# A nanobody against a HypC/HybG/HupF family chaperone

A phenylalanine stood out at this site, its aromatic ring mounted on a strand just beyond the small alanine and glycine of a loop. It belonged to the target, a hydrogenase formation chaperone of the HypC/HybG/HupF family.

Target sequence: MCLAVPSKIVEIDGYMATVDVMGLRKQVSLMLLPEEPKIGEYVLVHAGFAINKMEPAEAEEALKIFEKIFREMEEQEKNWQTEA

The binder was a 122-residue nanobody that began as: QVQLVESGGGSAQPGGSLRLSCAVSGSLDNIAVVGWFRQAPGKQRELVARIIASNDDTNYADSVKGRFTISRDNGWNTVYLQSNSLKPEDSAVYYCNVNKADPEYDSPLNYWGQGTQVTVSS

Folding the sequences together gives this model.
């Protein structure tokens, strides 16, 4: 996964968790993590598994980068339309 | 399309040992992690041990560390739980669980066996 949006743990039920990804809720497995995360922490998710816990600073930086990329994509879309 | 059959359960005395086996058949592609869970009457099912397919790293519940060992054969056809120094509190139905990654859907595929009873006399 070259571009990942941090997934916030909002509920834990045994080895499964519910994460929030930009307002959408998903079930993920925690069985690949070395230690159980806590509610409110962020994780990277791949193929339905939480694969890494993210430190809050890393999650915040990733979210800022993701937002900047979306803004730049919107600007490029405007320029594409005027250049055609 | 994974089928799991547990065996090796039974009765033991305190301090005894049992070797549980999980026969895994069907499609073995994309196995991410295999775990042993247990459930005593009136309690929630708990993870006892797991082994990660990519590197064979293992992890154990604190209640069984140093007493239980998860392992596998050369393939993923059989996964074992060697359960030593058994205590009455280890009495439970033990379940094998296979988690497969589904690269097309961002969801894990979970497969469970029927369970095997372990009873340690008090």
């Amino acid at each position: 996964m070259c571009l990942a949006v941090p997934s916030k743990i909002v509920e834990i039920d045994g080895y499964m968790a519910t994460v929030d990804v930009m307002g959408l809720r998903k079930q993920v497995s925690l069985m690949l993590l070395p230690e159980e995360p806590k509610i409110g922490e962020y994780v990277l998710v791949h193929a339905g598994f939480a694969i890494n816990k993210m430190e809050p600073a890393e999650a915040e930086e990733a979210l800022k980068i993701f937002e900047k990329i979306f803004r730049e994509m919107e600007e490029q879309e405007k320029n594409w339309q005027t250049e055609a | 399309q994974v089928q799991l059959v547990e065996s090796g359960g039974g009765s033991a005395q305190p301090g005894g040992s049992l070797r549980l086996s999980c026969a895994v058949s069907g499609s073995l592609d994309n196995i991410a992690v295999v775990g042993w869970f247990r459930q005593a009457p009136g309690k929630q099912r708990e993870l006892v041990a797991r082994i990660i397919a990519s590197n064979d790293d293992t992890n154990y519940a604190d209640s069984v560390k140093g007493r239980f060992t998860i392992s596998r054969d050369n393939g993923w056809n059989t996964v074992y739980l060697q359960s030593n120094s058994l205590k009455p509190e280890d009495s439970a139905v033990y379940y094998c669980n296979v988690n497969k990654a589904d690269p097309e859907y961002d969801s894990p595929l979970n497969y469970w066996g029927q369970g095997t009873q372990v009873t340690v006399s008090s």

Every pose and ranking here came from structure prediction, and none was confirmed by experiment. Residues were numbered sequentially along each chain, without an antibody numbering scheme. Each mutant was made from the running best, which at first was the starting nanobody.

## CDR3 and its neighbouring loops

The first mutant combined Arg50Ala in CDR2 with Asn99His in CDR3. Neither old residue had assignable contacts, because the starting design could not be placed reliably on the target. The mutant ranked lower and was dropped. Its placement was also uncertain, so no contact explained the decline.

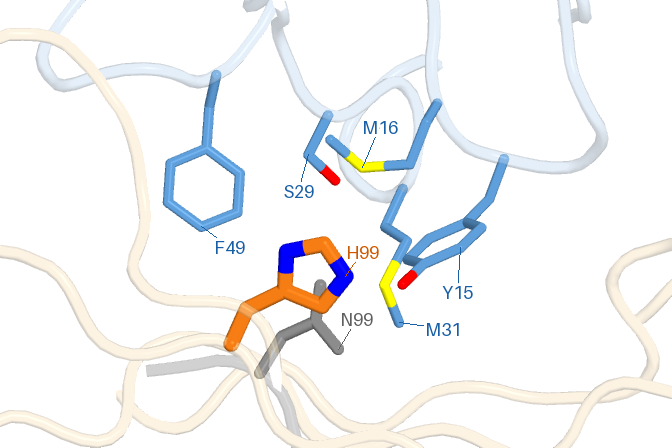
Asn99His is shown with the old side chain in gray, the new one in orange, and target residues including Ser29, Met31 and Phe49 in blue. Dashes in these pictures mark polar contacts in a single prediction; a bond that most other predictions lack is treated as absent in the text.

Val33Trp in CDR1 came with Lys100Tyr, Asp106Glu and Pro108Thr in CDR3, again at positions with no established partners. This set ranked below the start and was discarded. Adding aromatic bulk had produced no dependable pose, and the cause of the drop stayed unknown.

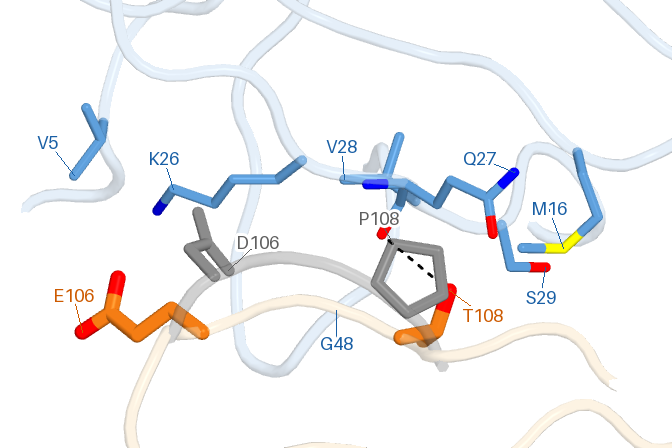
Pro108Thr and Asp106Glu appear near target Lys26, Ser29 and Gly48, with the old binder laid onto the new pose.

Arg50Ser and Asn99Tyr shrank a CDR2 side chain and enlarged one in CDR3, still without known contacts for either. The ranking fell, leaving the start as the running best. The pose remained too doubtful to suggest why.

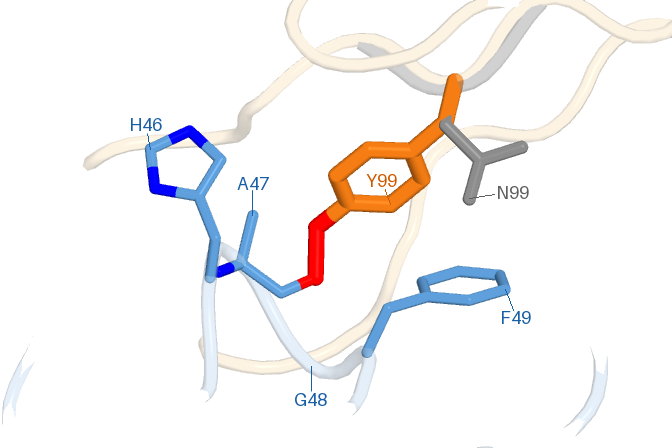
Asn99Tyr is drawn by target His46, Ala47, Gly48 and Phe49, with the old binder laid onto the new pose.

Asn99Glu and Ala101Glu put acidic side chains at CDR3 positions whose contacts were likewise undefined. The mutant ranked higher and became the running best. It had an interpretable pose: Glu99 hydrogen-bonded to target Ser29 and lay against Met31 and Phe49, while Glu101 rested on target Ala47 and Phe49. Neither formed a salt bridge, which suggested that shape mattered more than charge, since glutamate's methylene groups can cover a nonpolar surface while its tip accepts a hydrogen bond. The credit belonged to the pair.

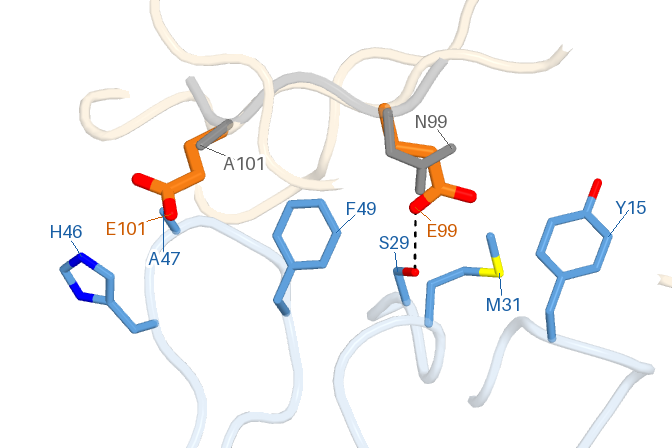
Asn99Glu and Ala101Glu are shown with target Ser29, Met31, Ala47 and Phe49.

## Around target Lys26, Met31 and Gly48

Asp106Glu and Pro108Ser altered CDR3 further along. Asp106 had packed against target Lys26, formed a salt bridge with it and hydrogen-bonded to the backbone of Ala47 and Gly48. Pro108 had sat on target Ser29, Gly48 and Phe49. The ranking was essentially unchanged, and the substitutions were not kept. Glu106 only grazed the aspartate's partners, and Ser108 retained just target Phe49. These thinner contacts did not explain why the ranking held.

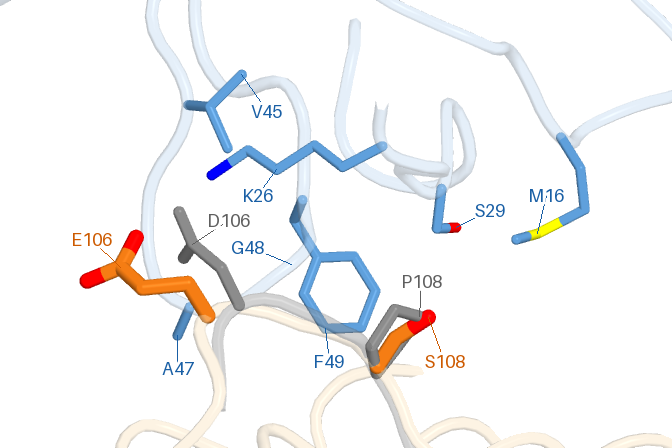
Pro108Ser and Asp106Glu appear beside target Lys26, Ala47, Gly48 and Phe49.

Arg50Tyr was paired with Pro108Met. Arg50 had hydrogen-bonded to the backbone of target Met31 and Leu33 and leaned on Met31, while Pro108 had covered target Ser29, Gly48 and Phe49. This mutant ranked far lower and was set aside. It no longer had a reliable pose. Tyrosine probably could not reproduce the way arginine's guanidinium group donates hydrogen bonds to backbone carbonyls, although the new methionine may have contributed.

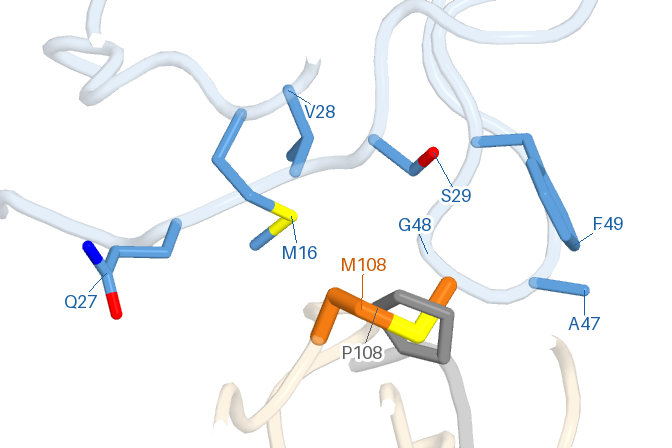
Pro108Met is drawn with target Ser29, Gly48 and Phe49.

Glu101Asp and Asp106Glu preserved charge while shortening one side chain and lengthening the other. Glu101 had packed against target Ala47 and Phe49, and Asp106 had engaged target Lys26 and the backbone of Ala47 and Gly48. The exchange ranked lower, so the running best stood. The pose became uncertain. Because Glu106 had been tolerated alongside Ser108, the shorter reach at position 101 was the likelier cause, though it was not tested alone.

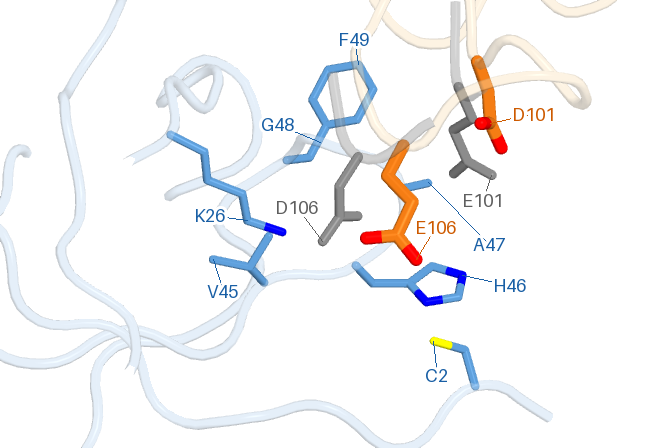
Asp106Glu and Glu101Asp are shown near target Lys26, Ala47, Gly48 and Phe49.

## The surface around target Ser29 and Met31

Glu99Gln and Asn110Ser came next, both in CDR3. Glu99 had hydrogen-bonded to target Ser29 and packed against Met31 and Phe49, whereas Asn110 had no lasting partner. The pair ranked higher and was carried forward. Gln99 kept the glutamate's contacts, and Ser110 brushed target Tyr15. A neutral amide may have suited these nonpolar surroundings, offering the same reach without partly burying a charge, but a contribution from Ser110 could not be excluded.

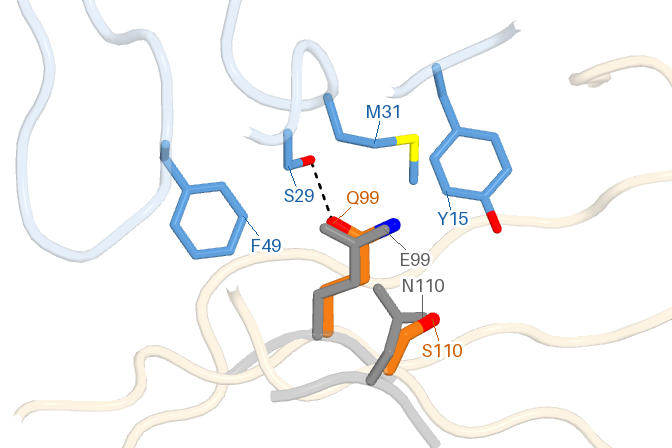
Glu99Gln and Asn110Ser appear with target Tyr15, Ser29, Met31 and Phe49.

Gly35Tyr in CDR1 and Ser107Asn in CDR3 enlarged two small residues. Gly35 had lightly touched target Met31, and Ser107 had skimmed target Gln27 and Gly48. The ranking dropped steeply, and neither substitution was retained. No trustworthy pose remained. A tyrosine ring might have crowded the space by target Met31, though the asparagine's effect could not be separated.

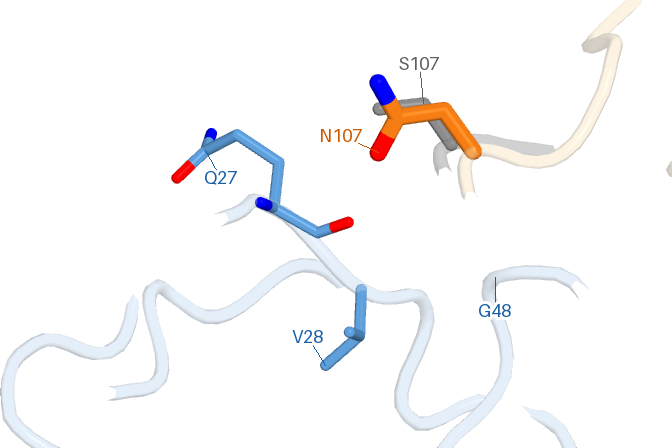
Ser107Asn is shown by target Gln27, Val28 and Gly48, with the mutant laid onto the earlier design's pose.

## The target loop at Ala47 and Gly48

Ala53Arg in CDR2 accompanied Pro103Leu, Ser107Asp and Pro108Leu in CDR3. Ala53 and Pro103 had made no consistent contact, and Ser107 had skimmed target Gln27 and Gly48. In the running best, Pro108 had rested on target Gly48 and Phe49. The mutant ranked higher, and all four substitutions were kept.

Leu108 preserved the proline's packing and added a backbone-to-backbone hydrogen bond with target Ala47. Binder Asp106 also regained a hydrogen bond to the Ala47 backbone. Leu103 grazed target His46 and Ala47, Asp107 grazed target Ala47 and Gly48, and Arg53 found no steady partner. Proline lacks a backbone NH, so replacing it plausibly let the main chains pair. Other replacements at 108 had brought no gain, however, so leucine's shape or the accompanying substitutions probably mattered too.

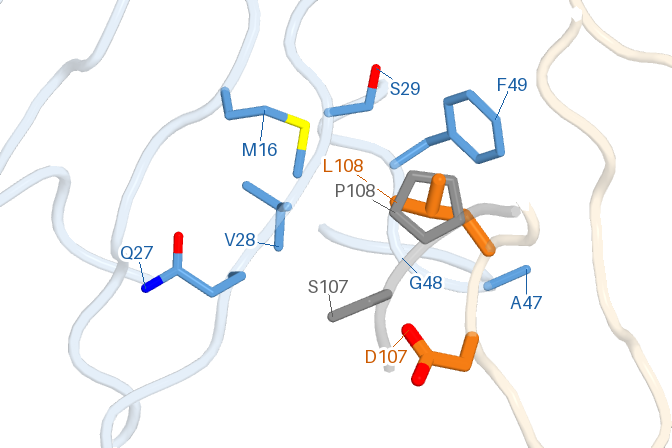
Pro108Leu and Ser107Asp are drawn with target Gln27, Ala47, Gly48 and Phe49.

Arg50Val and Glu101Thr introduced short, beta-branched side chains. Arg50 had lain against target Met31 and bonded to the backbone of Met31 and Leu33, while Glu101 had covered target Ala47 and Phe49. Ranking far lower, this mutant was discarded. It could not be placed with confidence. Valine has no side-chain hydrogen-bond donor and threonine lacks glutamate's reach, so either could have removed an anchor.

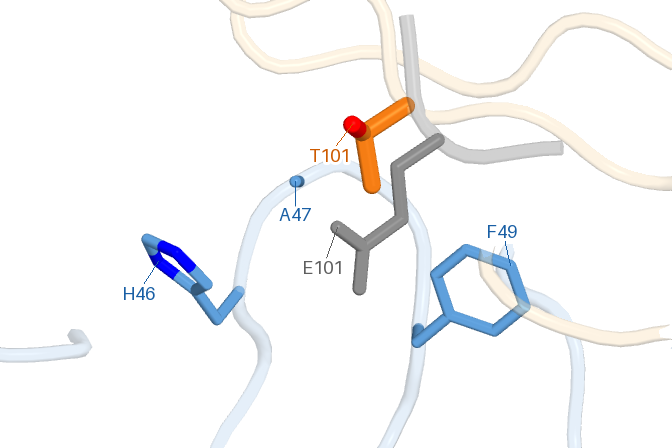
Glu101Thr appears beside target His46, Ala47 and Phe49.

Asn97Asp, Leu103Phe, Asp106Thr and Leu108Lys all fell within CDR3. Asn97 had brushed target Met31, and Leu103 had brushed target His46 and Ala47. Asp106 and Leu108 had hydrogen-bonded to the backbone of target Ala47, with the leucine also covering Gly48 and Phe49. The combination ranked lower and was not kept.

Thr106 and Lys108 made no stable contact, and the loop appeared to shift. Binder Asp102 now paired its backbone with target Ala47, and binder Leu109 took over target Gly48 and Phe49. Phe103 packed against target Cys2 and Ala47, Asp97 grazed target Tyr15 and Met31, and binder Arg50 lost its bond to target Leu33. The replacement contacts apparently fell short of those given up.

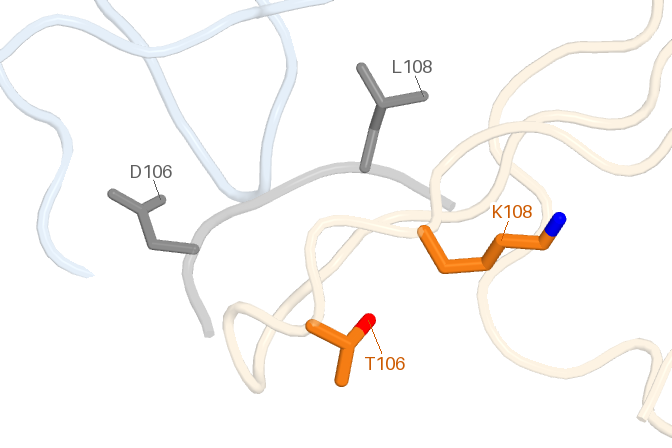
Leu108Lys and Asp106Thr are shown with the old binder laid onto the new pose and no target residue close enough to draw.

## CDR3 from its outer edge to target Phe49

Tyr105Arg and Leu109Asp placed charges at CDR3 positions that had no persistent contact with the target. The result ranked higher and became the running best. Neither new residue made steady contact either, so the contacts did not explain the gain. One possibility was that polar side chains here discouraged competing loop arrangements, such as the one in which Leu109 had reached the target.

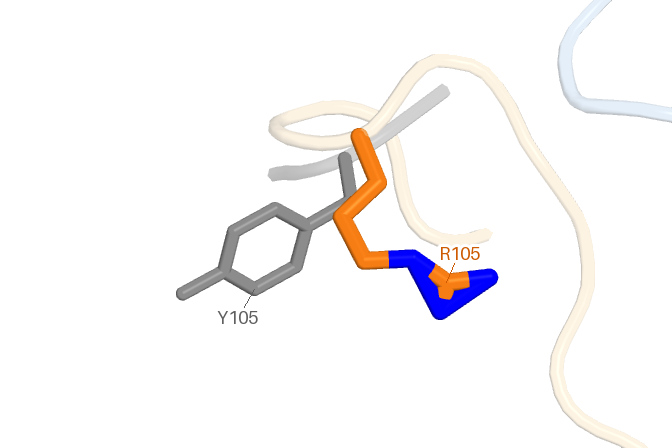
Tyr105Arg is shown with no target residue near enough to be drawn.

Gln99Asn and Leu108Val each shortened a side chain by one carbon. Gln99 had bonded to target Ser29 and packed against Met31 and Phe49. Leu108 had by now covered target Ser29, Gly48 and Phe49 while pairing with the Ala47 backbone. The mutant ranked far lower and was dropped. Asn99 kept target Ser29 and Phe49 but lost Met31, and Val108 kept the packing but lost the backbone hydrogen bond. Reach therefore seemed important at one or both positions, even with the chemistry conserved.

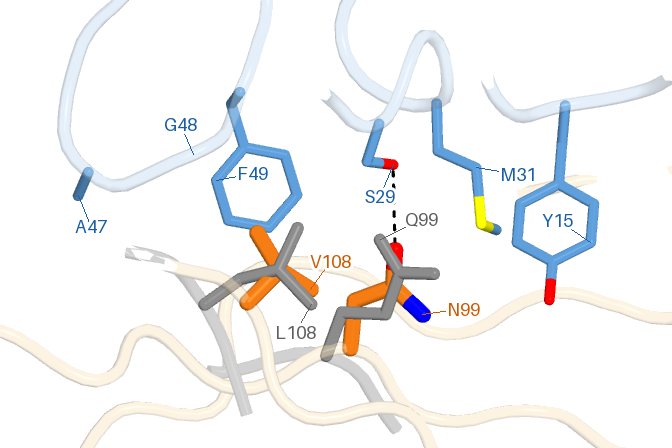
Leu108Val and Gln99Asn appear with target Ser29, Met31, Ala47 and Phe49.

Val33Ile, Gln99Arg, Glu101Phe and Leu108Phe enlarged side chains in CDR1 and CDR3. Val33 had packed against target Met31 and Leu32. The other three had surrounded target Phe49, with Gln99 also reaching target Ser29 and Met31, Glu101 reaching Ala47, and Leu108 reaching Ser29, Ala47 and Gly48. A much lower ranking left the running best in place. The pose was no longer dependable. Overcrowding around target Phe49 was a reasonable inference, but no single substitution could be blamed.

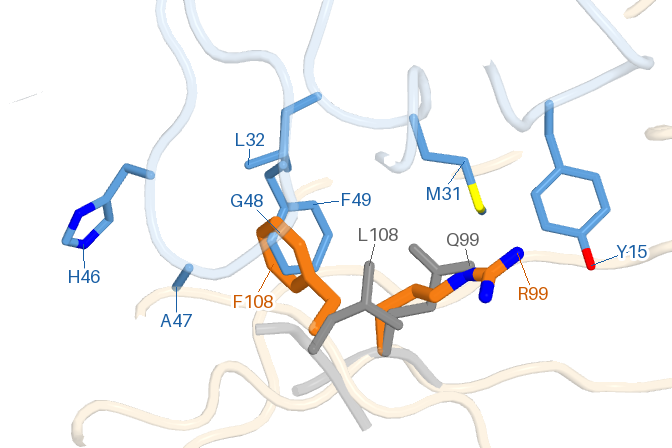
Leu108Phe and Gln99Arg are drawn near target Met31, Gly48 and Phe49, with the mutant laid onto the earlier design's pose.

Asp106Gly and Asp107Tyr replaced neighbouring acids in CDR3. Asp106 had hydrogen-bonded to the backbone of target Ala47, and Asp107 had lightly touched target Gln27, Ala47 and Gly48. This pair ranked far below the running best and was not retained. Gly106 formed a main-chain hydrogen bond with target Gly48, and Tyr107 skimmed target Ala47 and Gly48. Binder Leu108 gained packing against target Met16 but lost its backbone bond to Ala47. That bond had also vanished with Lys108 and Val108, suggesting that it helped hold the loop in a favorable position.

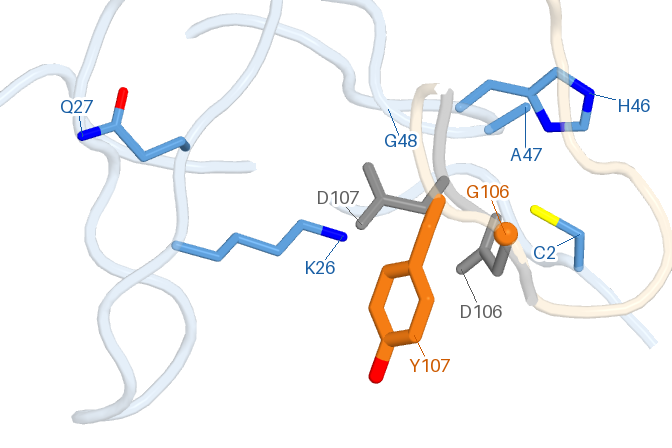
Asp106Gly and Asp107Tyr are shown by target Lys26, Gln27, Ala47 and Gly48.

## The whole interface

The best design overall was the mutant that added Tyr105Arg and Leu109Asp: QVQLVESGGGSAQPGGSLRLSCAVSGSLDNIAVVGWFRQAPGKQRELVARIIRSNDDTNYADSVKGRFTISRDNGWNTVYLQSNSLKPEDSAVYYCNVQKEDLERDDLDSYWGQGTQVTVSS

Relative to the start, it carried Ala53Arg, Asn99Gln, Ala101Glu, Pro103Leu, Tyr105Arg, Ser107Asp, Pro108Leu, Leu109Asp and Asn110Ser. It ranked far higher than the starting design, and its predicted interface was moderately confident.

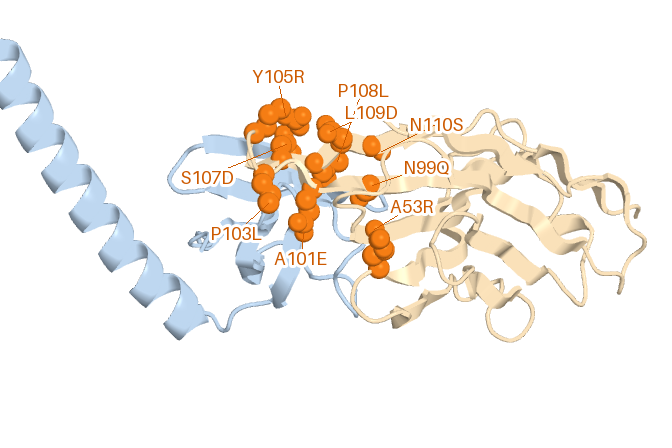
The final complex is shown with the target in pale blue, the binder in pale orange and the side chains that differ from the start as orange spheres.

The predictions favored a binder that surrounded target Phe49 and Met31 with medium-length side chains and hydrogen-bonded to the nearby backbone. In CDR3, that meant glutamine at 99 to reach target Ser29 while covering Met31 and Phe49, and glutamate at 101 to lie against target Ala47 and Phe49. It also meant aspartate at 106 and leucine at 108, both bonded to the backbone of target Ala47. Charged residues were accommodated at 105 and 109, outside the contact surface.

In CDR2, the favored designs kept Arg50 as a donor to the backbone of target Met31 and Leu33, and every mutant that replaced it ranked lower. Other unchanged binder residues completed the modelled interface: Ala32 on target Phe49, Val33 on target Met31 and Leu32, Ile52 on target Leu32, and Asn59 bonded to the backbone of target Pro34. From the framework, Phe37 and Trp112 packed against target Tyr15, with Phe37 also reaching Met31.

The predictions disfavored mutants that shortened binder residues 99 or 101, put bulky groups at 35, 99 or 101, or broke the backbone pairing between position 108 and target Ala47. Because substitutions always came in groups, these preferences were firmest where several mutants agreed.